Q: The target is the bacterial nitrite reductase small subunit NirD: MPQFVAVCAVDEIPEGQGRVFQAAGREIALFRVGGQFYALDNICPHRGGPLGEGIVWGTEVTCPWHAWSFDLRTGAYTFDPELAVEKFEVRVEDGQVQVAV

The starting nanobody, numbered sequentially rather than by an antibody scheme, is: EVQLVESGGGLVQPGGSLRLSCAASGFTFSNYRVGWFRQAPGQEREFVALIEAEDGRTDYEDSAKGRFTISRDNAKNTVYLQMNSLKPEDTGVYFCAAASTYRYSPKVELYWGQGTQVTVSS

Folding the sequences together gives this model.
Amino acid sequence: MPQFVAVCAVDEIPEGQGRVFQAAGREIALFRVGGQFYALDNICPHRGGPLGEGIVWGTEVTCPWHAWSFDLRTGAYTFDPELAVEKFEVRVEDGQVQVAV
Amino acid sequence: EVQLVESGGGLVQPGGSLRLSCAASGFTFSNYRVGWFRQAPGQEREFVALIEAEDGRTDYEDSAKGRFTISRDNAKNTVYLQMNSLKPEDTGVYFCAAASTYRYSPKVELYWGQGTQVTVSS
């Protein structure tokens, strides 16, 4: 069963930005958009680029290596939704962003 | 050398219109997702609109929907933002950004322009 793990304080992620964290042996890309947090596997399925370092355009992120884009809400590749990165549940508790891994 | 140059900014009254241009040189603009971002003084740069490379898909931040239109002219290597029904809240420096959609080196393929000022005031 996945369990929530505290990853960072809410203020470590500026609005419209992503950051990369380690949680429970996983590399997690965590994003803040519209006051909501989204967590994806940081490893872009194309060639392993770091999604948490990508450009956020609305509710999508573009991988910085080869510019594949993914929906933050679902993890789906924008060109082909059958291809997706793993999405993790996120909650905020006591000023900490927690991710279920 | 890659360059993005924004133009078309200016001072306009509320309800007015402006058309911004983002002209690119040094790369094949048609293979890039292009977007507009704006930044008011003391604020983070915020997403406004995008146009995707291959399928021409567009997306807009909520307050821009129905007022702004992003478009692309690949023959002129230029992307436009038509801004109608402008509001004081639209005031800021508008930047274009281009991100590669293809097979370039593992280096980040993201470029920003220098910005063009838009001021909406009565």

A: Every structure and every effect on binding discussed here is a computed prediction, not a measurement.

Q: Assume p.Arg57Thr + p.Glu109Gln is introduced into the nanobody. Its Arg57, in CDR2, forms a salt bridge with target Glu60, while its Glu109, in CDR3, has no steady contact. Is binding predicted to drop?

A: Yes, it is predicted to drop sharply, and no reliable pose emerges. The lost salt bridge is the likelier cause, though the edits are not separated. The starting sequence remains the working design.

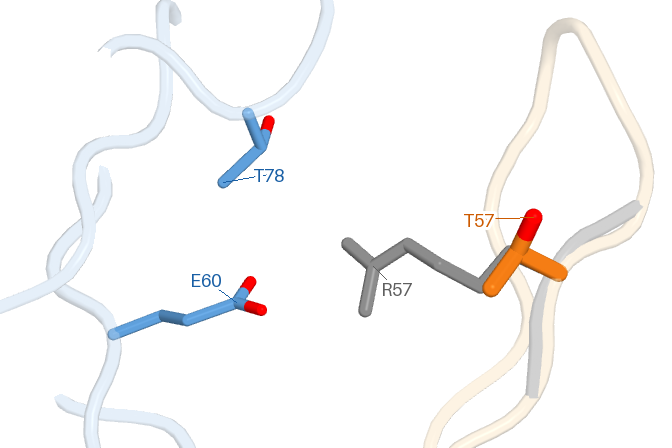
Edit p.Arg57Thr, laid onto the earlier pose near target Glu60 and Thr78, with the old side chain gray, the new one orange and target residues blue. These views use one predicted model apiece and draw its polar contacts as dashes; the description keeps to bonds found in a majority of the models.

Q: Binder Gly35, in CDR1, just grazes target Trp57. Does the p.Gly35Leu variant bind less or more avidly than the working design?

A: Far less avidly, by prediction, so the edit is dropped. The nanobody cannot be placed with confidence, perhaps because there is no room for leucine so close to the tryptophan.

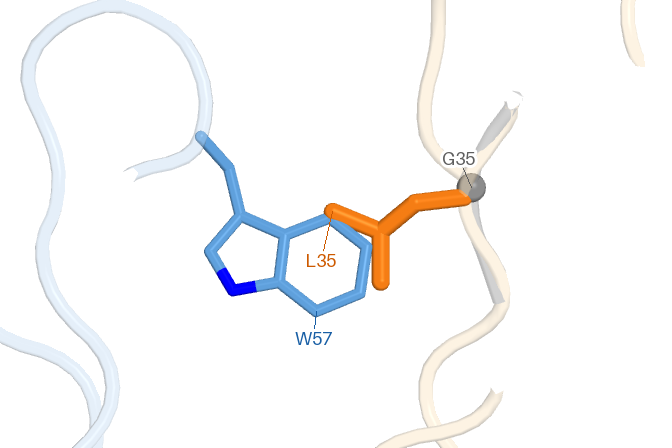
Edit p.Gly35Leu, laid onto the earlier pose beside target Trp57.

Q: In CDR3, Ser105 lightly touches target His66, and Val108 rests against target Pro64. Is binding preserved in p.Ser105Ala + p.Val108Pro?

A: Yes, predicted binding is essentially preserved, and the working design stays. Ala105 has no steady contact, Pro108 brushes target Trp65 and His66, and binder Thr101 now meets target Phe79. Small losses and gains may cancel.

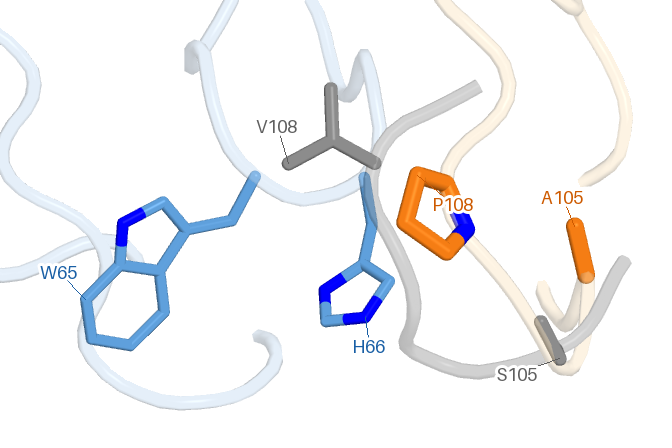
Edits p.Ser105Ala + p.Val108Pro near target Trp65 and His66, with the old binder laid onto the new pose.

Q: Ala99, also in CDR3, sits against target Trp57, and Val108 against target Pro64. Is binding lost with p.Ala99Phe + p.Val108Tyr?

A: Yes, computed binding declines steeply, with no trustworthy pose, and neither edit is kept. One or both aromatic rings may crowd the interface.

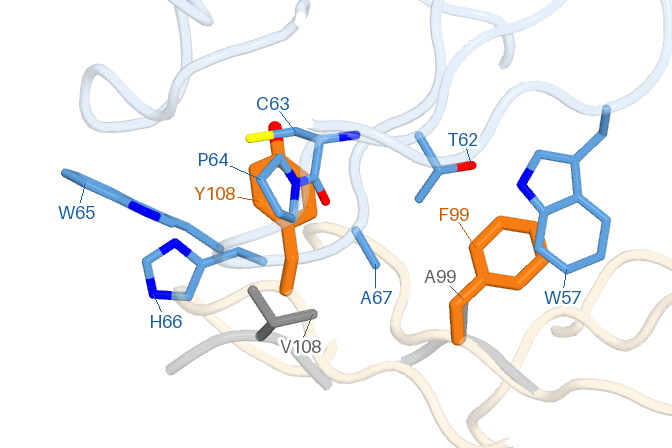
Edits p.Ala99Phe + p.Val108Tyr, laid onto the earlier pose near target Trp57, Thr62 and Pro64.

Q: Thr101 in CDR3 has no steady target contact. True or false: relative to the working design, p.Thr101Ser would favor binding.

A: True, predicted binding improves, and the edit joins the working design. Ser101 grazes target Phe79, framework Glu44 gains contact with target Glu15, and binder Val108 with target Ala67. Removing a methyl group may let the loop settle differently, since serine's own contact explains little.

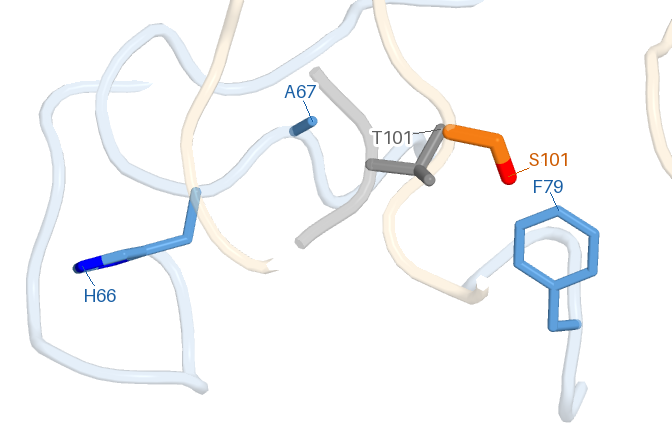
Edit p.Thr101Ser with target His66, Ala67 and Phe79.

Q: Would p.Arg57Tyr, replacing the arginine that pairs with target Glu60, hurt the binder's grip?

A: Yes, it is expected to weaken binding greatly, and it is set aside. No dependable pose results. Tyrosine offers bulk and a hydroxyl, but the glutamate probably needs a positive partner.

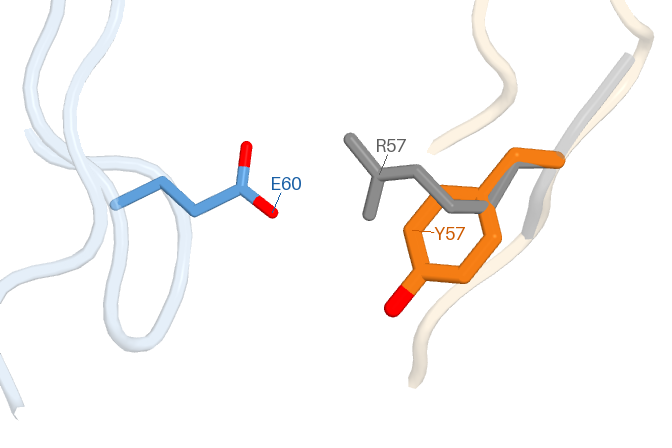
Edit p.Arg57Tyr, laid onto the earlier pose beside target Glu60.

Q: Arg33 in CDR1 lies against target Trp57 and forms a salt bridge with Glu60, while Glu52 in CDR2 contacts target Phe79. Assume p.Arg33Leu + p.Glu52Gly is introduced. Is binding predicted to drop?

A: Yes, a large drop is predicted, with no convincing pose, so both edits are discarded. Leucine cannot pair with a charge and glycine has no side chain to pack, so either could be responsible.

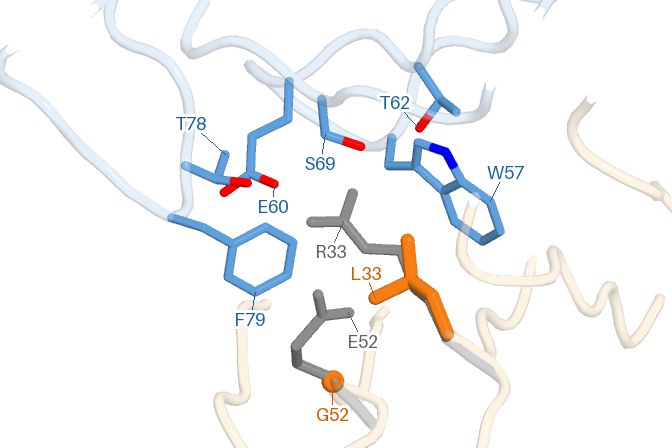
Edits p.Arg33Leu + p.Glu52Gly, laid onto the earlier pose near target Trp57, Glu60 and Phe79.

Q: Binder Arg57 pairs with target Glu60, and Tyr102 in CDR3 skims target His66 and Ala67. Does p.Arg57Tyr + p.Tyr102Thr bind less or more avidly than the working design?

A: Much less avidly in the prediction, and it is not kept. Its pose is uncertain. Since p.Arg57Tyr does this alone, the variant says little about position 102.

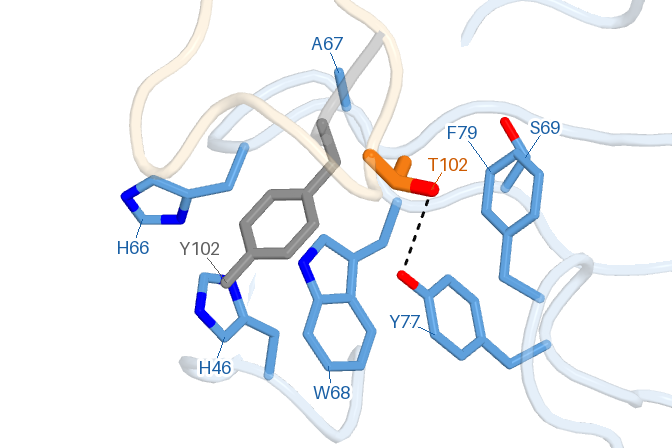
Edit p.Tyr102Thr with target His66, Ala67, Tyr77 and Phe79.

Q: In CDR2, Glu52 leans on target Phe79, and Asp59 lies near the like charge of target Glu60. Is binding preserved in p.Glu52Trp + p.Asp59Tyr?

A: No, modelled binding is greatly reduced, and the working design stands. Easing the repulsion might seem helpful, but the large rings may not fit, or the acids may help position the binder's arginines. With no reliable pose, the cause stays open.

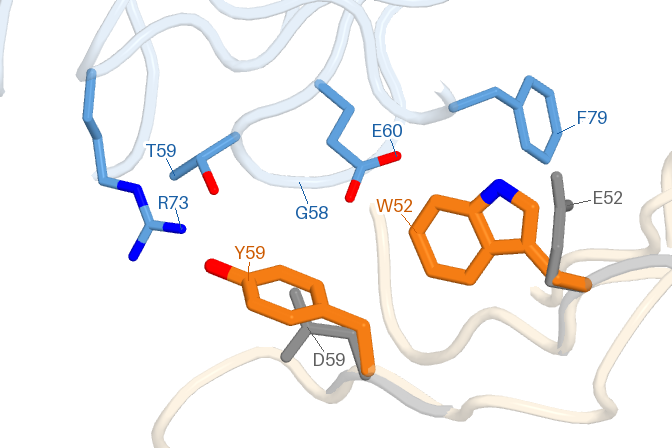
Edits p.Glu52Trp + p.Asp59Tyr, laid onto the earlier pose near target Glu60 and Phe79.

Q: Is binding lost with p.Arg57Asn, which puts a neutral amide in place of the arginine bridging to target Glu60?

A: Yes, predicted binding declines heavily, the pose is unresolved, and arginine stays. Polarity alone apparently cannot replace its reach and charge.

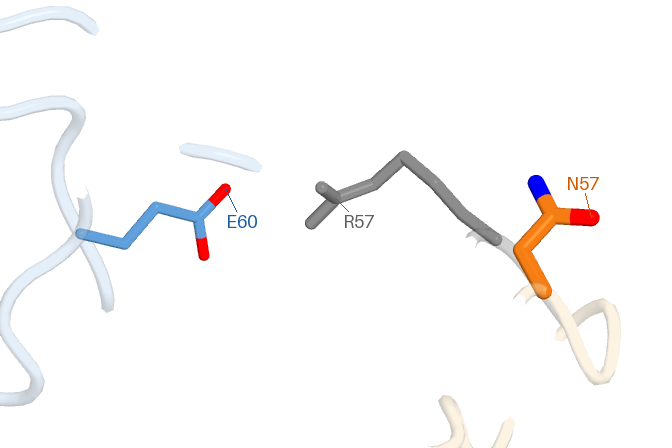
Edit p.Arg57Asn with target Glu60.

Q: Binder Ala99 contacts target Trp57, and binder Val108 lies along target Pro64, Trp65, His66 and Ala67. True or false: p.Ala99Gln + p.Val108Tyr would favor binding.

A: True, computed binding improves, and both edits enter the working design. Gln99 packs against target Trp57 and Thr62 and hydrogen-bonds to both, while Tyr108 rests on target Pro64 and Ala67. Binder Glu44 trades its contact with target Glu15 for a hydrogen bond to Gln17, and binder Tyr102 settles against target His46 and His66. Tyr108 can evidently be accommodated, which points to Phe99 as the likely earlier problem.

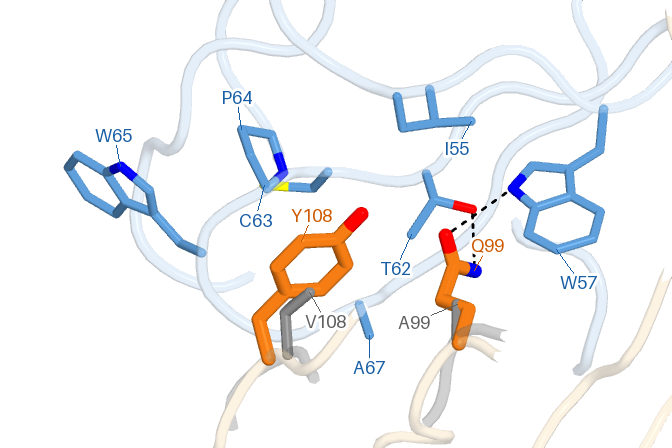
Edits p.Ala99Gln + p.Val108Tyr with target Trp57, Thr62, Pro64 and Ala67.

Q: Binder Ser105 now has no steady target contact. Would p.Ser105Gly hurt the grip?

A: Yes, it is predicted to weaken binding, so serine stays. Gly105 makes no steady contact either. Binder Tyr108 gains target Trp65, but binder Tyr102 loses target His46 and His66. Glycine's flexibility may loosen the loop.

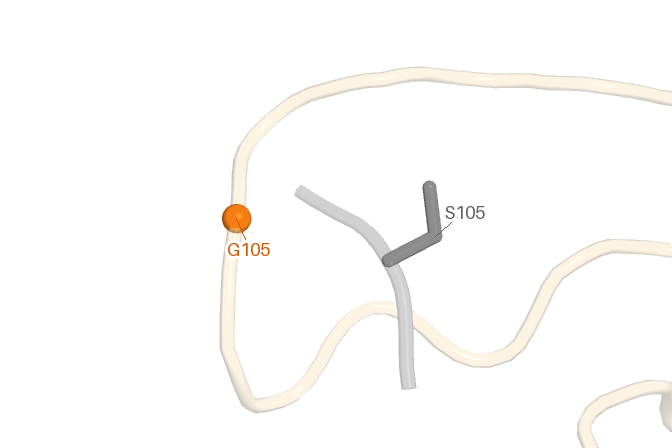
Edit p.Ser105Gly, with the old binder laid onto the new pose and no target residue near enough to draw.

Q: Assume p.Tyr108Pro replaces the ring resting on target Pro64 and Ala67. Is binding predicted to drop?

A: Yes, it is predicted to drop, and the edit is left out. Pro108 lies against target Trp65 and His66. Binder Gln99 gains contact with target Ala67 but loses both hydrogen bonds, suggesting that proline reshapes CDR3 at that residue's expense.

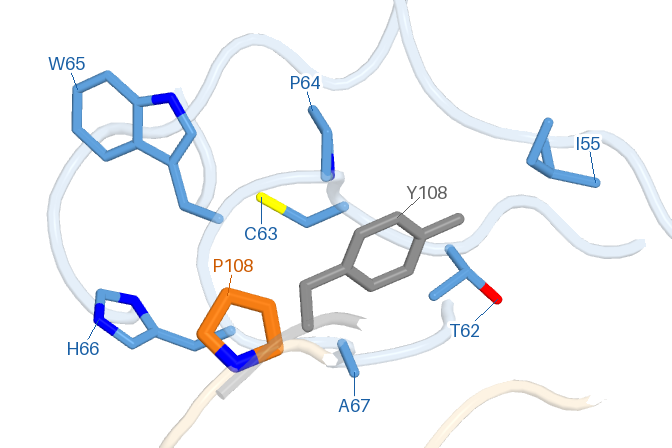
Edit p.Tyr108Pro with target Pro64, Trp65, His66 and Ala67.

Q: Binder Glu52 now only brushes target Phe79, and binder Tyr108 covers target Pro64 and Ala67. Does p.Glu52Leu + p.Tyr108Val bind less or more avidly than the working design?

A: Far less avidly, as modelled, with no credible pose, and neither edit is retained. Earlier designs tolerate Val108, so suspicion falls on losing Glu52, although its faint target contact does not explain so large an effect.

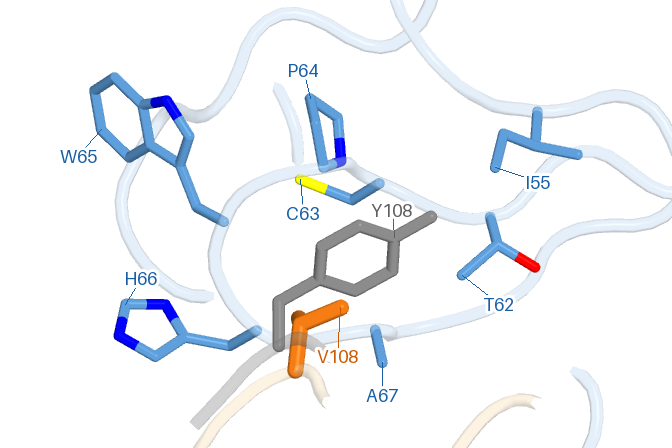
Edit p.Tyr108Val with target Pro64, Trp65, His66 and Ala67.

Q: Binder Gln99 hydrogen-bonds to target Trp57 and Thr62, with binder Tyr108 still on target Pro64 and Ala67. Is binding preserved in p.Gln99Leu + p.Tyr108Val?

A: Yes, it is predicted to be essentially preserved, leaving the working design unchanged. Leu99 nestles against target Ile55, Trp57 and Thr62, and Val108 spans target Pro64 through Ala67. Binder Arg33 gains hydrogen bonds to target Thr62 and Ser69, while binder Glu44 loses target Pro14 and Gln17. Nonpolar packing and the new bonds seem to offset the losses.

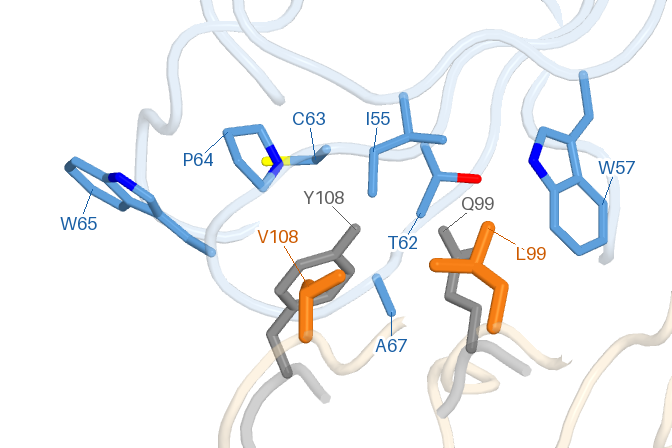
Edits p.Gln99Leu + p.Tyr108Val with target Ile55, Trp57, Thr62 and Pro64.

Q: Pro106 in CDR3 grazes target His66, and Tyr108 contacts target Pro64 and Ala67. True or false: p.Pro106Asp + p.Tyr108Asn would favor binding.

A: True, and the predicted gain is large, so both edits join the working design. Asp106 still only grazes target His66. Asn108 hydrogen-bonds to the backbone of target Pro64 and packs against Pro64, His66 and Ala67.

Nearby, binder Arg103 bonds to the backbone of target Phe79, and binder Tyr104 lies against target Trp68 while its backbone bonds to target Tyr77. In exchange, binder Gln99 loses its bond to target Thr62, and binder Tyr102 leaves target His46 and His66. Removing a rigid proline and a bulky ring may let CDR3 fit more closely, but neither edit can be credited alone.

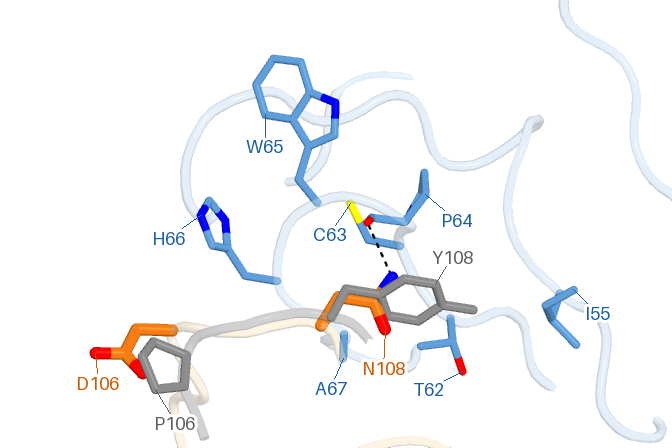
Edits p.Pro106Asp + p.Tyr108Asn with target Pro64, His66 and Ala67.

Q: Binder Arg57 pairs with target Glu60, and binder Asn108 bonds to the backbone of target Pro64. Would p.Arg57Ser + p.Asn108Asp hurt the grip?

A: Yes, expected binding is far weaker, and the variant is dropped. Ser57 has no steady contact, and Asp108 keeps only target Ala67. A new salt bridge from binder Glu44 to target Arg19 does not compensate. Losing Arg57 could suffice, and aspartate also lacks the amide hydrogens to donate to a backbone carbonyl.

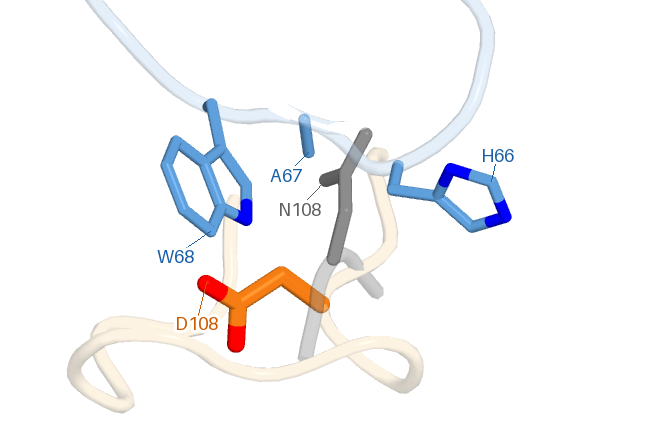
Edit p.Asn108Asp near target His66, Ala67 and Trp68, with the old binder laid onto the new pose.

Q: Binder Ser105 now hydrogen-bonds to the backbone of target His66 and, through its own backbone, to target Trp68. Assume p.Ser105Ala is introduced. Is binding predicted to drop?

A: No, it is predicted to stay level, and the working design keeps serine. Ala105 retains the backbone bond to target Trp68, though binder Gln99 loses its packing against target Trp57. The hydroxyl appears dispensable.

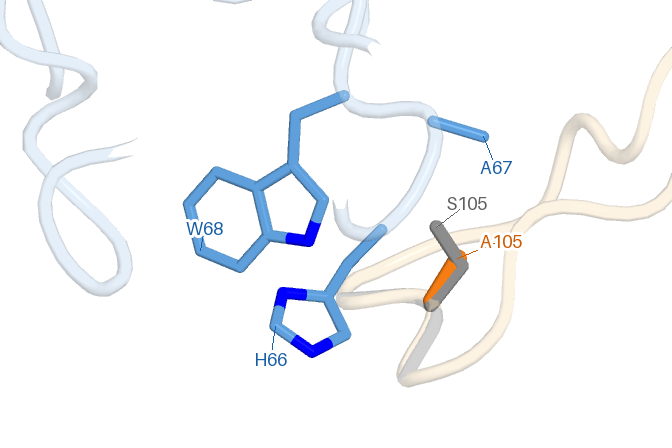
Edit p.Ser105Ala with target His66, Ala67 and Trp68.

Q: Binder Gln99 hydrogen-bonds to target Trp57 and packs against it and Thr62, while binder Tyr102 skims target Tyr77 and Phe79. Is binding lost with p.Gln99Ile + p.Tyr102Thr?

A: Yes, computed binding declines sharply, and neither edit is adopted. Ile99 keeps the packing without the hydrogen bond, and Thr102 skims the same residues. Binder Glu54 loses target Phe79, and binder Glu44 exchanges its bond to target Gln17 for a salt bridge with Arg19. Leu99 is tolerated in an earlier variant, so the missing bond at 99 may not be the whole cause. Isoleucine's branching near the backbone, or the loss of Tyr102, could disturb the loop.

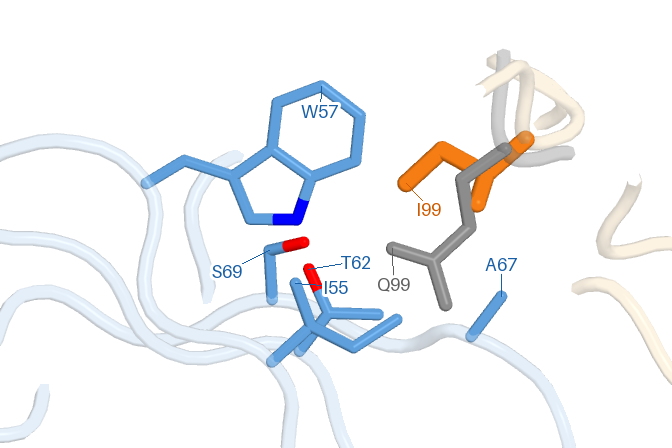
Edit p.Gln99Ile with target Ile55, Trp57 and Thr62.

Q: Which design comes out best overall?

A: The one carrying p.Ala99Gln + p.Thr101Ser + p.Pro106Asp + p.Val108Asn relative to the start. It has a confidently modelled interface and far better predicted binding than the starting nanobody: EVQLVESGGGLVQPGGSLRLSCAASGFTFSNYRVGWFRQAPGQEREFVALIEAEDGRTDYEDSAKGRFTISRDNAKNTVYLQMNSLKPEDTGVYFCAAQSSYRYSDKNELYWGQGTQVTVSS

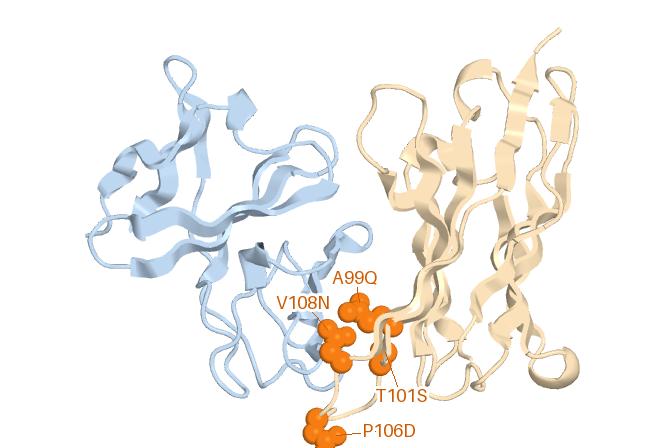
The final complex, with the target pale blue, the binder pale orange and side chains that differ from the start as orange spheres.

Q: What does this target want from a binder?

A: The predictions favor long, positive side chains facing target Glu60, supplied by binder Arg33 and Arg57, with the clearest evidence for Arg57. Target Trp57 is enclosed by binder Arg33, Phe37, Phe47, Leu50 and Gln99. That pocket appears to suit glycine at binder position 35 and glutamine, or possibly leucine, at 99.

They also favor a CDR3 that engages the target's backbone, with a small hydrogen-bond donor such as Asn108 at target Pro64, and Arg103 at target Phe79. Binder Tyr104 adds aromatic packing against target Trp68, Tyr77 and Leu83, and binder Leu110 covers target Ile55, although no variant tests positions 103, 104 or 110. Serine is preferred over threonine at binder position 101, serine or alanine serves at 105, and Asp106 is supported only together with Asn108.

In the binder, the predictions argue against neutral residues at 57, bulk at 35, glycine at 105, and proline at 108 alongside Gln99. Phenylalanine or isoleucine at 99, aspartate at 108 and replacements of Arg33 or Glu52 also look risky, though that evidence comes only from paired edits.